# Nanobody variants against Streptomyces Immunity protein 8

Target, Immunity protein 8 from Streptomyces: MILPLTHERAELVEVVRIGDPAGQLGSRGLSGEVVEVWVEDEAREALGLAAELPDSAKYRCFLPGWGIRAYDIDDPGPDPLFEVAFCFQCNGARIWGRDVPEELRRQDFDAQSPAGRELLRRFRACVAS

Starting nanobody (numbered sequentially along the chain, as is the target): QVQLVESGGGVVQAGGSLRLSCAASGSNLRIYIMAWYRQAPGNVRRLVAAIKSGSGSTNYEDSVRGRFTISRDNAENTVSLQMNSLKPEDTAIYYCNVQTYNLDAPRRENSWGQGTQVTVSS

In silico complex, binder last:
């Protein structure tokens, strides 16, 4: 998966659980509940996994359960560098952000790849007791 | 809420040393930057030193470079500022600052200590 170049500056990542997956299809941004935050090394590792996601054939659905908002830790401004919604059932992702190129906004990924399985495991760990 | 407990200020002669300490506590938060700021009479509050929680990457004001060392104890959520070769122009109120993510809000937050006076006499 190709992340925006700004991902190299991202050191704070909000982990978002998407409560209304169907509402993301026409959305102008990621919505849902923040359930955890990843900082510095943990944020870089998660973004690395996302960047390593292989391309795949997409199913026709888009019902994302998980997302991220990436921030530059040195910039206190309210806007993220970018946001991603991941549909692990549908092998599809959406990316939002002011400086995100049009060609990156809709991408496919292999959710069954090692990187896909690990990223999903990390998401699920945020809500496990 | 984040609670900050500062210590280590006081009066010292020029060329002396002081160590400032600040302990952060609170529930359901993630600390990602800890810093010291200072404010001299008639001036704005300015960054002295900052340290990132994970990498330990540091940033210093030019005037303190080589004299001051910021460090963090991750187990205690404590940031310290070792101040050596103190000069009269270092006289200021020093403020602990922490940047946190508050998961209960949820949002990024910026918290300040009450300040501790450092006075360097000639």
């Amino acid at each position: 998966m190709i992340l925006p170049l700004t991902h190299e500056r991202a050191e704070l990542v909000e982990v978002v659980r998407i409560g209304d997956p169907a509402g993301q299809l026409g959305s102008r941004g990621l919505s849902g509940e923040v359930v955890e935050v990843w900082v510095e090394d943990e944020a870089r590792e998660a973004l690395g996994l996302a960047a390593e996601l292989p391309d795949s054939a997409k199913y026709r659905c888009f019902l994302p359960g998980w997302g991220i908002r990436a921030y530059d830790i040195d910039d206190p401004g309210p806007d993220p560098l970018f946001e991603v919604a991941f549909c692990f059932q549908c092998n599809g992702a959406r990316i939002w952000g002011r400086d995100v190129p049009e060609e990156l906004r809709r991408q496919d990924f292999d959710a069954q790849s090692p990187a896909g399985r690990e990223l999903l495991r990390r998401f699920r760990a945020c809500v496990a007791s | 809420q984040v609670q900050l407990v500062e210590s280590g200020g006081g009066v010292v002669q020029a060329g002396g040393s002081l160590r400032l300490s600040c302990a952060a506590s609170g529930s359901n938060l993630r600390i990602y930057i800890m810093a010291w700021y200072r404010q001299a009479p008639g001036n704005v509050r300015r960054l002295v030193a900052a340290i990132k929680s994970g990498s330990g990457s540091t940033n210093y004001e030019d005037s303190v470079r080589g004299r001051f060392t910021i460090s963090r104890d991750n187990a205690e959520n404590t940031v310290s500022l070792q101040m050596n070769s103190l000069k009269p122009e270092d006289t200021a109120i020093y403020y602990c600052n922490v940047q946190t993510y508050n998961l209960d809000a949820p949002r990024r937050e910026n918290s300040w200590g009450q300040g501790t006076q450092v006075t360097v006499s000639s």

All structures and changes in binding described here were predicted by computation, and none was measured.

## 1. p.Tyr101Asn

The swap p.Tyr101Asn, in the nanobody's CDR3 loop, was predicted to be very harmful compared with the starting design. Tyr101 had rested against the target's Leu12, Glu14, Val34 and Val37 and formed a hydrogen bond with Glu14. With asparagine there, the nanobody could not be placed reliably on the target. A short amide can form hydrogen bonds, but it probably could not cover this largely nonpolar patch as the ring had. The starting design remained the running best.

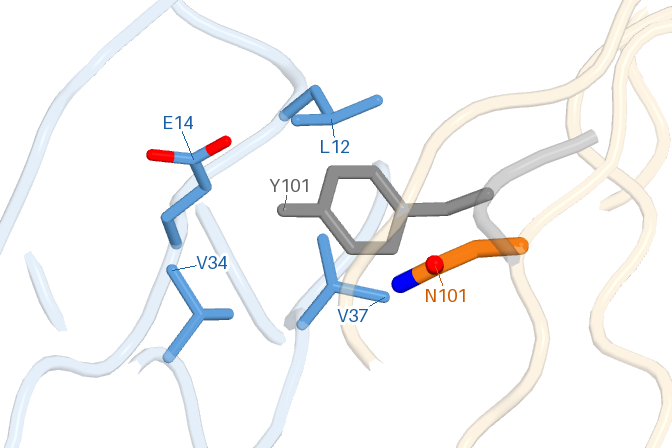
The swap p.Tyr101Asn laid onto the earlier pose, with the old side chain in gray, the new one in orange and target residues Leu12, Glu14, Val34 and Val37 in blue. Throughout, dashed lines are the polar contacts of just the one model drawn; the text goes by what most predictions agree on, which may be fewer bonds.

## 2. p.Arg108Gln

Further along CDR3, p.Arg108Gln was predicted to be harmful and was not kept. Arg108 had lain against the target's Leu12 and Tyr71 while hydrogen bonding to the target backbone at Asp75 and Gly77. Glutamine retained only the Tyr71 contact. Being shorter and neutral, it presumably lacked the reach and the array of hydrogen bond donors that suit arginine to backbone carbonyls.

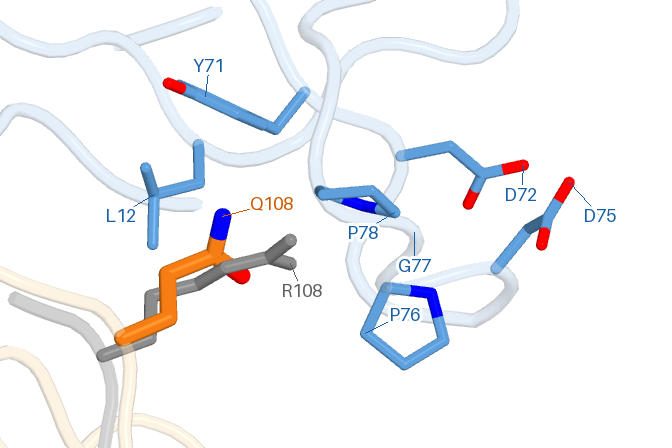
The swap p.Arg108Gln beside target residues Leu12, Tyr71, Asp72, Asp75 and Gly77.

## 3. p.Arg108Tyr

A ring at the same position, p.Arg108Tyr, was predicted to be severely harmful. Arginine's contacts with the target's Leu12, Tyr71, Asp75 and Gly77 could not be compared with new ones, because the variant gave no trustworthy binding arrangement. A stiff, uncharged ring may have fitted poorly where a flexible chain had reached the target's loop. Arg108 stayed.

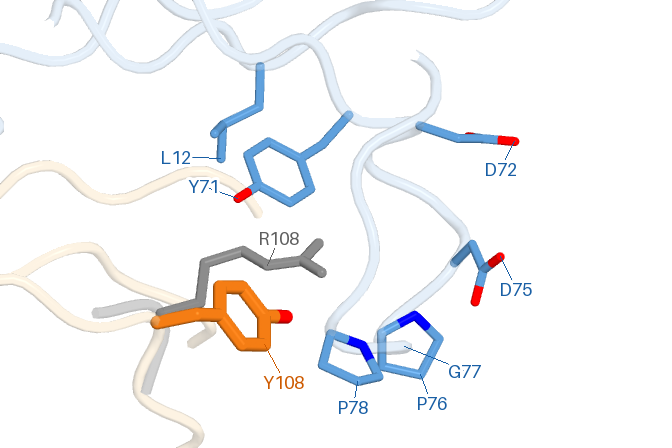
The swap p.Arg108Tyr superimposed on the earlier pose, near target residues Leu12, Tyr71, Asp75 and Gly77.

## 4. p.Gly54Arg

In CDR2, p.Gly54Arg was predicted to be helpful, and this variant became the running best. Glycine had offered only a backbone hydrogen bond to the target's Glu40. Arginine preserved that bond, settled against target residues Val39 and Glu40, and formed salt bridges with the helical Asp41 and Glu42 next to them. A positive side chain suits such an acidic stretch, but replacing glycine also adds surface and restricts the backbone, and this variant alone could not separate those effects.

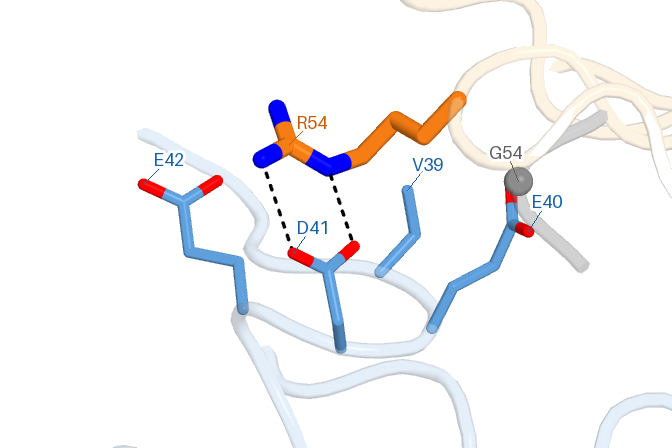
The swap p.Gly54Arg with target residues Val39, Glu40, Asp41 and Glu42.

## 5. p.Lys52Arg

The nearby CDR2 swap p.Lys52Arg was predicted to be harmless, leaving the design about level with the running best. Both lysine and arginine formed a salt bridge with the target's Glu11 and leaned on its Glu40. Either long, positive side chain appeared able to do the job. With nothing gained, Lys52 was retained.

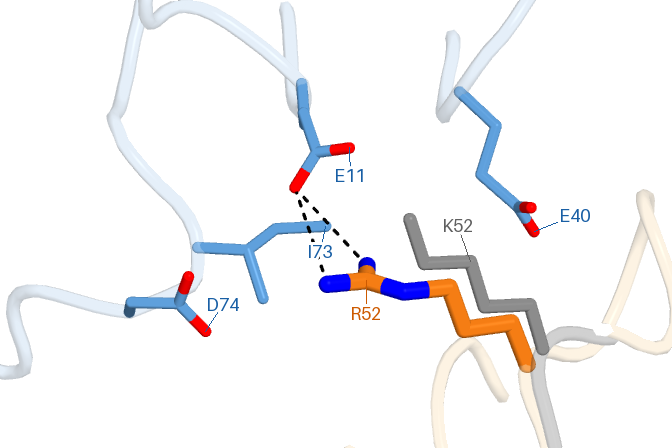
The swap p.Lys52Arg among target residues Glu11, Glu40, Ile73 and Asp74.

## 6. p.Arg30Lys

The opposite exchange in CDR1, p.Arg30Lys, was predicted to be harmless. Lysine reproduced arginine's salt bridge to the target's Glu36 and its contact with Val37, and added a hydrogen bond to the Val37 backbone. That extra bond brought no evident advantage, and the shared charge and similar reach probably explained the tie. The running best kept Arg30.

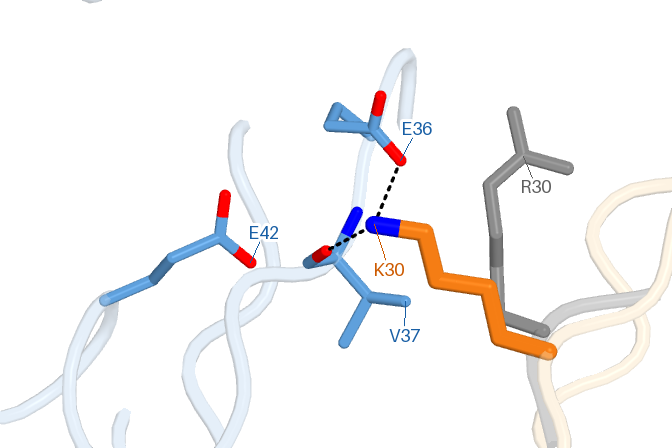
The swap p.Arg30Lys with target residues Glu36, Val37 and Glu42.

## 7. p.Ile33Ala

Trimming a CDR1 side chain with p.Ile33Ala was predicted to be very harmful, so the swap was dropped. In the running best, Ile33 had only grazed the target's Ile73, and alanine made no consistent contact with the target. So small a loss did not explain so large an effect. Isoleucine may have helped support the nanobody's own binding loops.

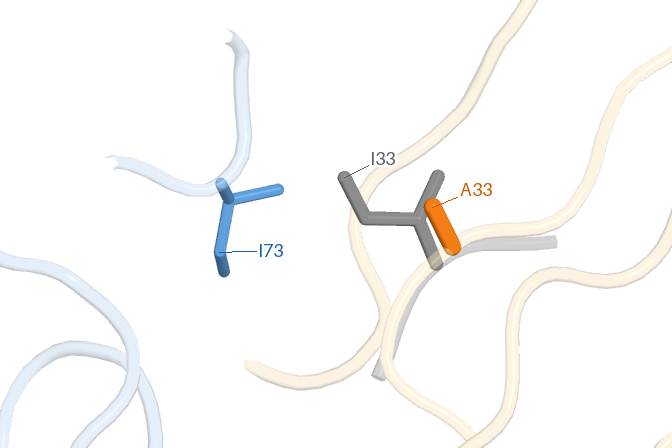
The swap p.Ile33Ala beside target residue Ile73.

## 8. p.Leu103Phe

The CDR3 swap p.Leu103Phe was predicted to be helpful. Leucine had contacted only the target's Glu36, whereas phenylalanine spread across Val34, Glu36 and Val37 of the same strand. The broad ring plausibly covered these nonpolar valines better. Elsewhere, the nanobody's Arg54 came to rest against the target's Asp41, and the nanobody's Pro106 lost contact with the target's Val34. This variant, carrying Arg54 and Phe103, became the running best.

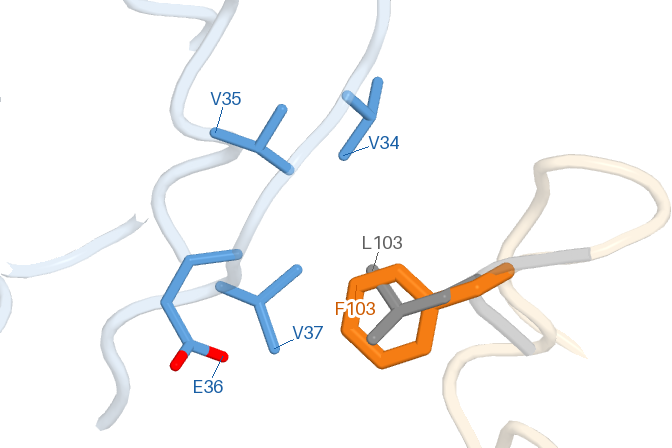
The swap p.Leu103Phe with target residues Val34, Val35, Glu36 and Val37.

## 9. p.Gln99Asn

Shortening an amide in CDR3 with p.Gln99Asn was predicted to be harmless, with no clear change either way. Glutamine had just brushed the target's Ile73, and asparagine had no persistent target contact. The nanobody's Arg54 also lost its close fit against the target's Asp41. Neither contact seemed to matter much, and Gln99 stayed in the running best.

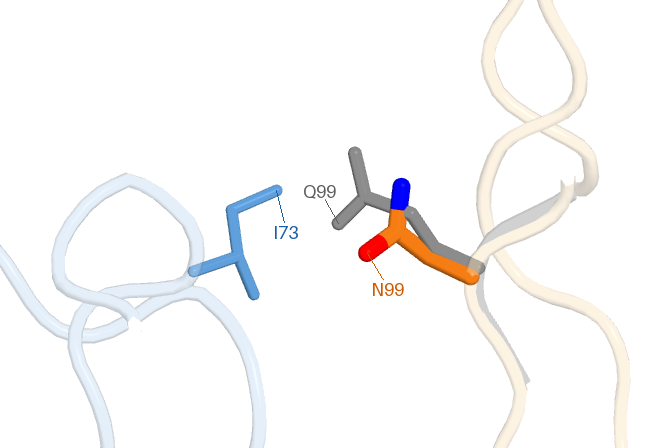
The swap p.Gln99Asn near target residue Ile73.

## 10. p.Ser55Asn

Back in CDR2, p.Ser55Asn was predicted to be harmful and was set aside. Serine had held the target's Glu40 through both backbone and side-chain hydrogen bonding, but asparagine kept only the backbone interaction. The small hydroxyl probably met Glu40 at a distance and angle that the larger amide could not match. The nanobody's Arg54 again lost its close fit to the target's Asp41, though that had been tolerated in variant 9.

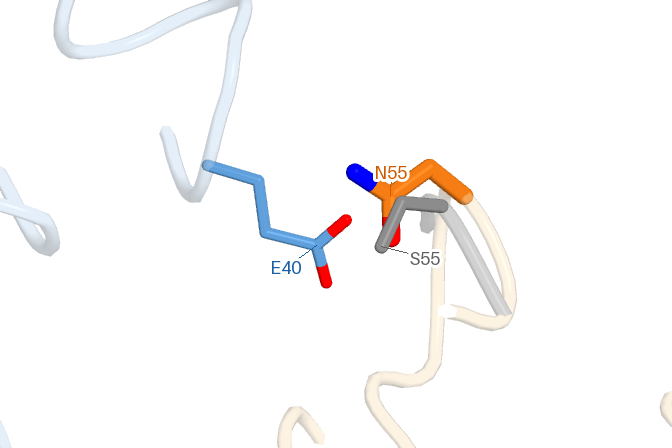
The swap p.Ser55Asn beside target residue Glu40.

## 11. p.Phe103Met

Exchanging a CDR3 ring for a flexible chain, p.Phe103Met, was predicted to be harmful. Like phenylalanine, methionine touched the target's Val34 and Glu36, but it traded Val37 for Val35. The nanobody's Tyr101 and Pro106 picked up contacts with the target's Leu12 and Val34, respectively, without making up the difference. Of the three residues seen at position 103, only phenylalanine reached Val37, suggesting that its flat shape suited this strand. Phe103 was kept.

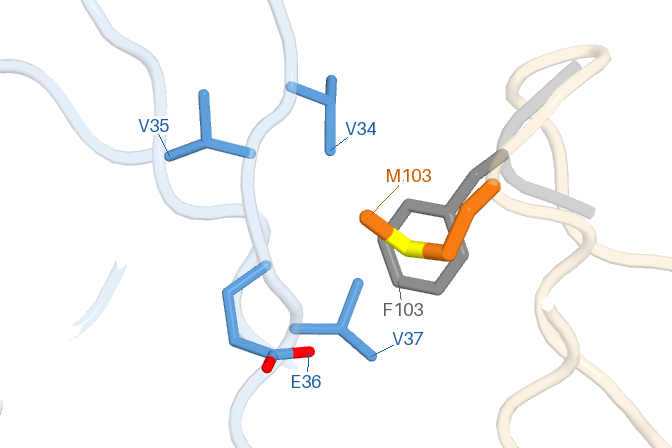
The swap p.Phe103Met with target residues Val34, Val35, Glu36 and Val37.

## 12. p.Tyr101Ser

The CDR3 variant p.Tyr101Ser was predicted to be strongly harmful. In the running best, Tyr101 had hydrogen bonded to the target's Glu14 and lain against Glu14, Val34 and Val37. With serine, no dependable model of the complex emerged. A hydroxyl without the ring apparently served no better than the amide in variant 1, although neither swap separated the value of the ring from that of its hydrogen bond. Tyr101 remained.

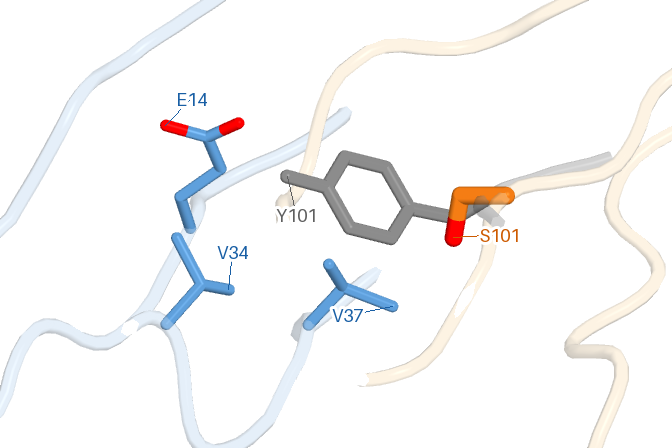
The swap p.Tyr101Ser laid onto the earlier pose, with target residues Glu14, Val34 and Val37.

## 13. p.Arg54Ala

Removing a positive charge from CDR2 with p.Arg54Ala was predicted to be harmless. Arginine had stretched along the target from Val39 to Glu42, with salt bridges to Asp41 and Glu42. Alanine kept only the backbone hydrogen bond to Glu40 and a contact with that residue, yet fared about as well.

The salt bridges were therefore unlikely to be the main source of the gain in variant 4. A better fit to both results was that either side chain touched the target's Glu40, or steadied the loop, in a way glycine could not. The running best retained Arg54.

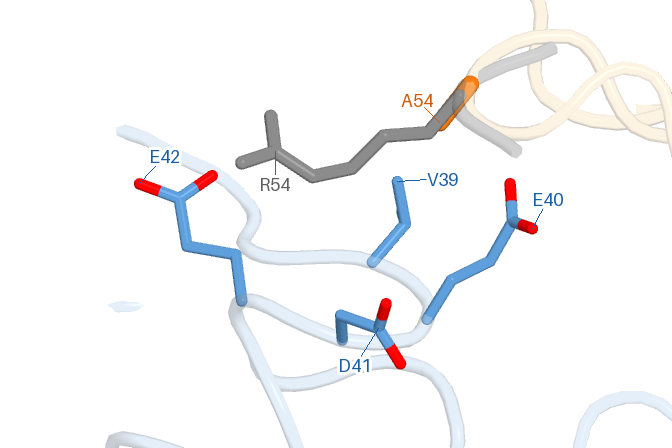
The swap p.Arg54Ala with target residues Val39, Glu40, Asp41 and Glu42.

## 14. p.Tyr32Thr

In CDR1, p.Tyr32Thr was predicted to be harmful and was not carried forward. Tyrosine had nestled against the target's Leu12, Val39 and Ile73, whereas threonine only skimmed these residues and Glu40. It was probably too short to fill the space among the nonpolar side chains. A new hydrogen bond from the nanobody's Arg30 to the target's Val37 backbone did not compensate.

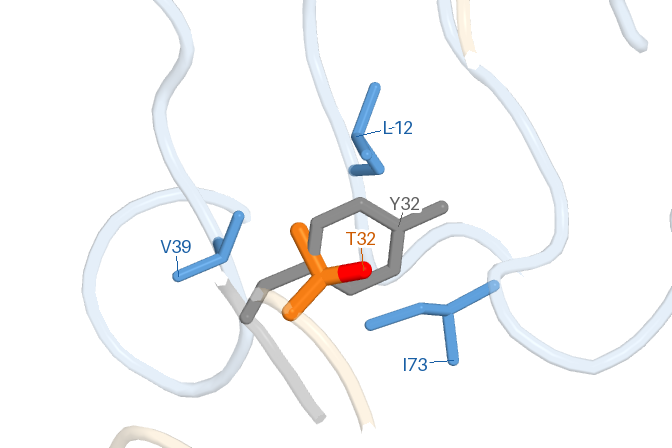
The swap p.Tyr32Thr among target residues Leu12, Val39 and Ile73.

## 15. p.Gln99Val

The CDR3 swap p.Gln99Val was predicted to be very harmful, leaving the running best unchanged. Glutamine's faint touch on the target's Ile73 disappeared with nothing stable in its place, and the nanobody's Arg30 no longer rested on the target's Val37. These changes hardly accounted for the outcome, since asparagine had lost the same Ile73 contact harmlessly. Valine is nonpolar and branches close to the backbone, so it may have disturbed the base of CDR3 where either amide fitted.

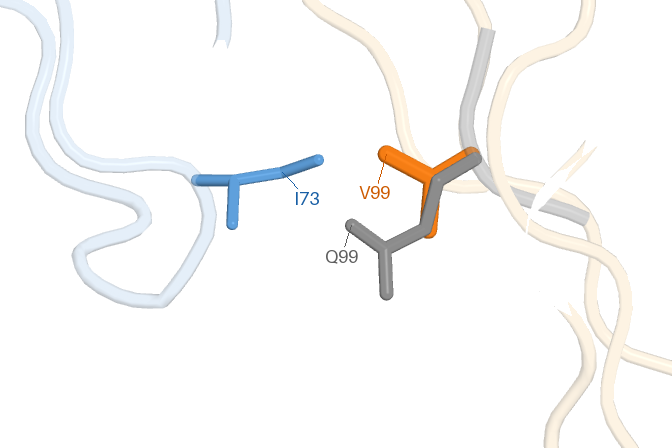
The swap p.Gln99Val near target residue Ile73.

## The overall best design

Variant 8, combining p.Gly54Arg and p.Leu103Phe, was the overall best. It was predicted to bind far better than the starting nanobody, and its interface was modelled with confidence.

Final sequence: QVQLVESGGGVVQAGGSLRLSCAASGSNLRIYIMAWYRQAPGNVRRLVAAIKSRSGSTNYEDSVRGRFTISRDNAENTVSLQMNSLKPEDTAIYYCNVQTYNFDAPRRENSWGQGTQVTVSS

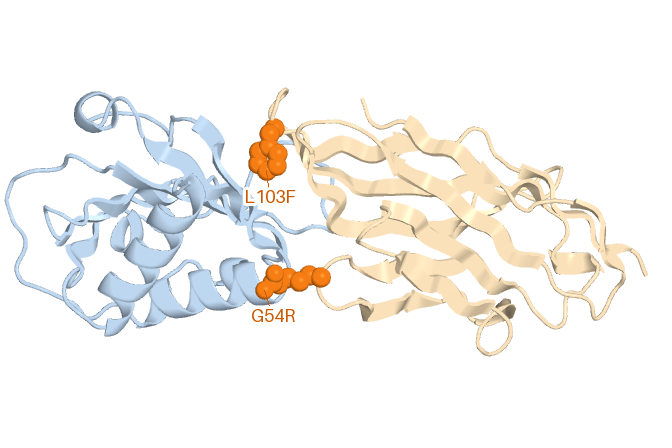
The whole final complex, with the target in pale blue, the nanobody in pale orange and the side chains from p.Gly54Arg and p.Leu103Phe as orange spheres.

## What this target wants from a binder

The predictions favored aromatic side chains over the target's nonpolar surface: the nanobody's Tyr32 on Leu12, Val39 and Ile73, and its Tyr101 and Phe103 on Val34 and Val37, with Tyr101 also bonding to Glu14. Around these rings, they favored nanobody Arg108 for reaching the target's loop backbone and nanobody Ser55 for holding the target's Glu40.

Either lysine or arginine served at nanobody positions 30 and 52, opposite the target's Glu36 and Glu11. At position 54, arginine outdid glycine but alanine did about as well as arginine, so charge seemed optional.

The predictions argued against small polar residues at nanobody positions 32 and 101, glutamine or tyrosine at 108, asparagine at 55, and leucine or methionine at 103. They also favored isoleucine over alanine at 33 and an amide over valine at 99, even though both positions made little contact with the target.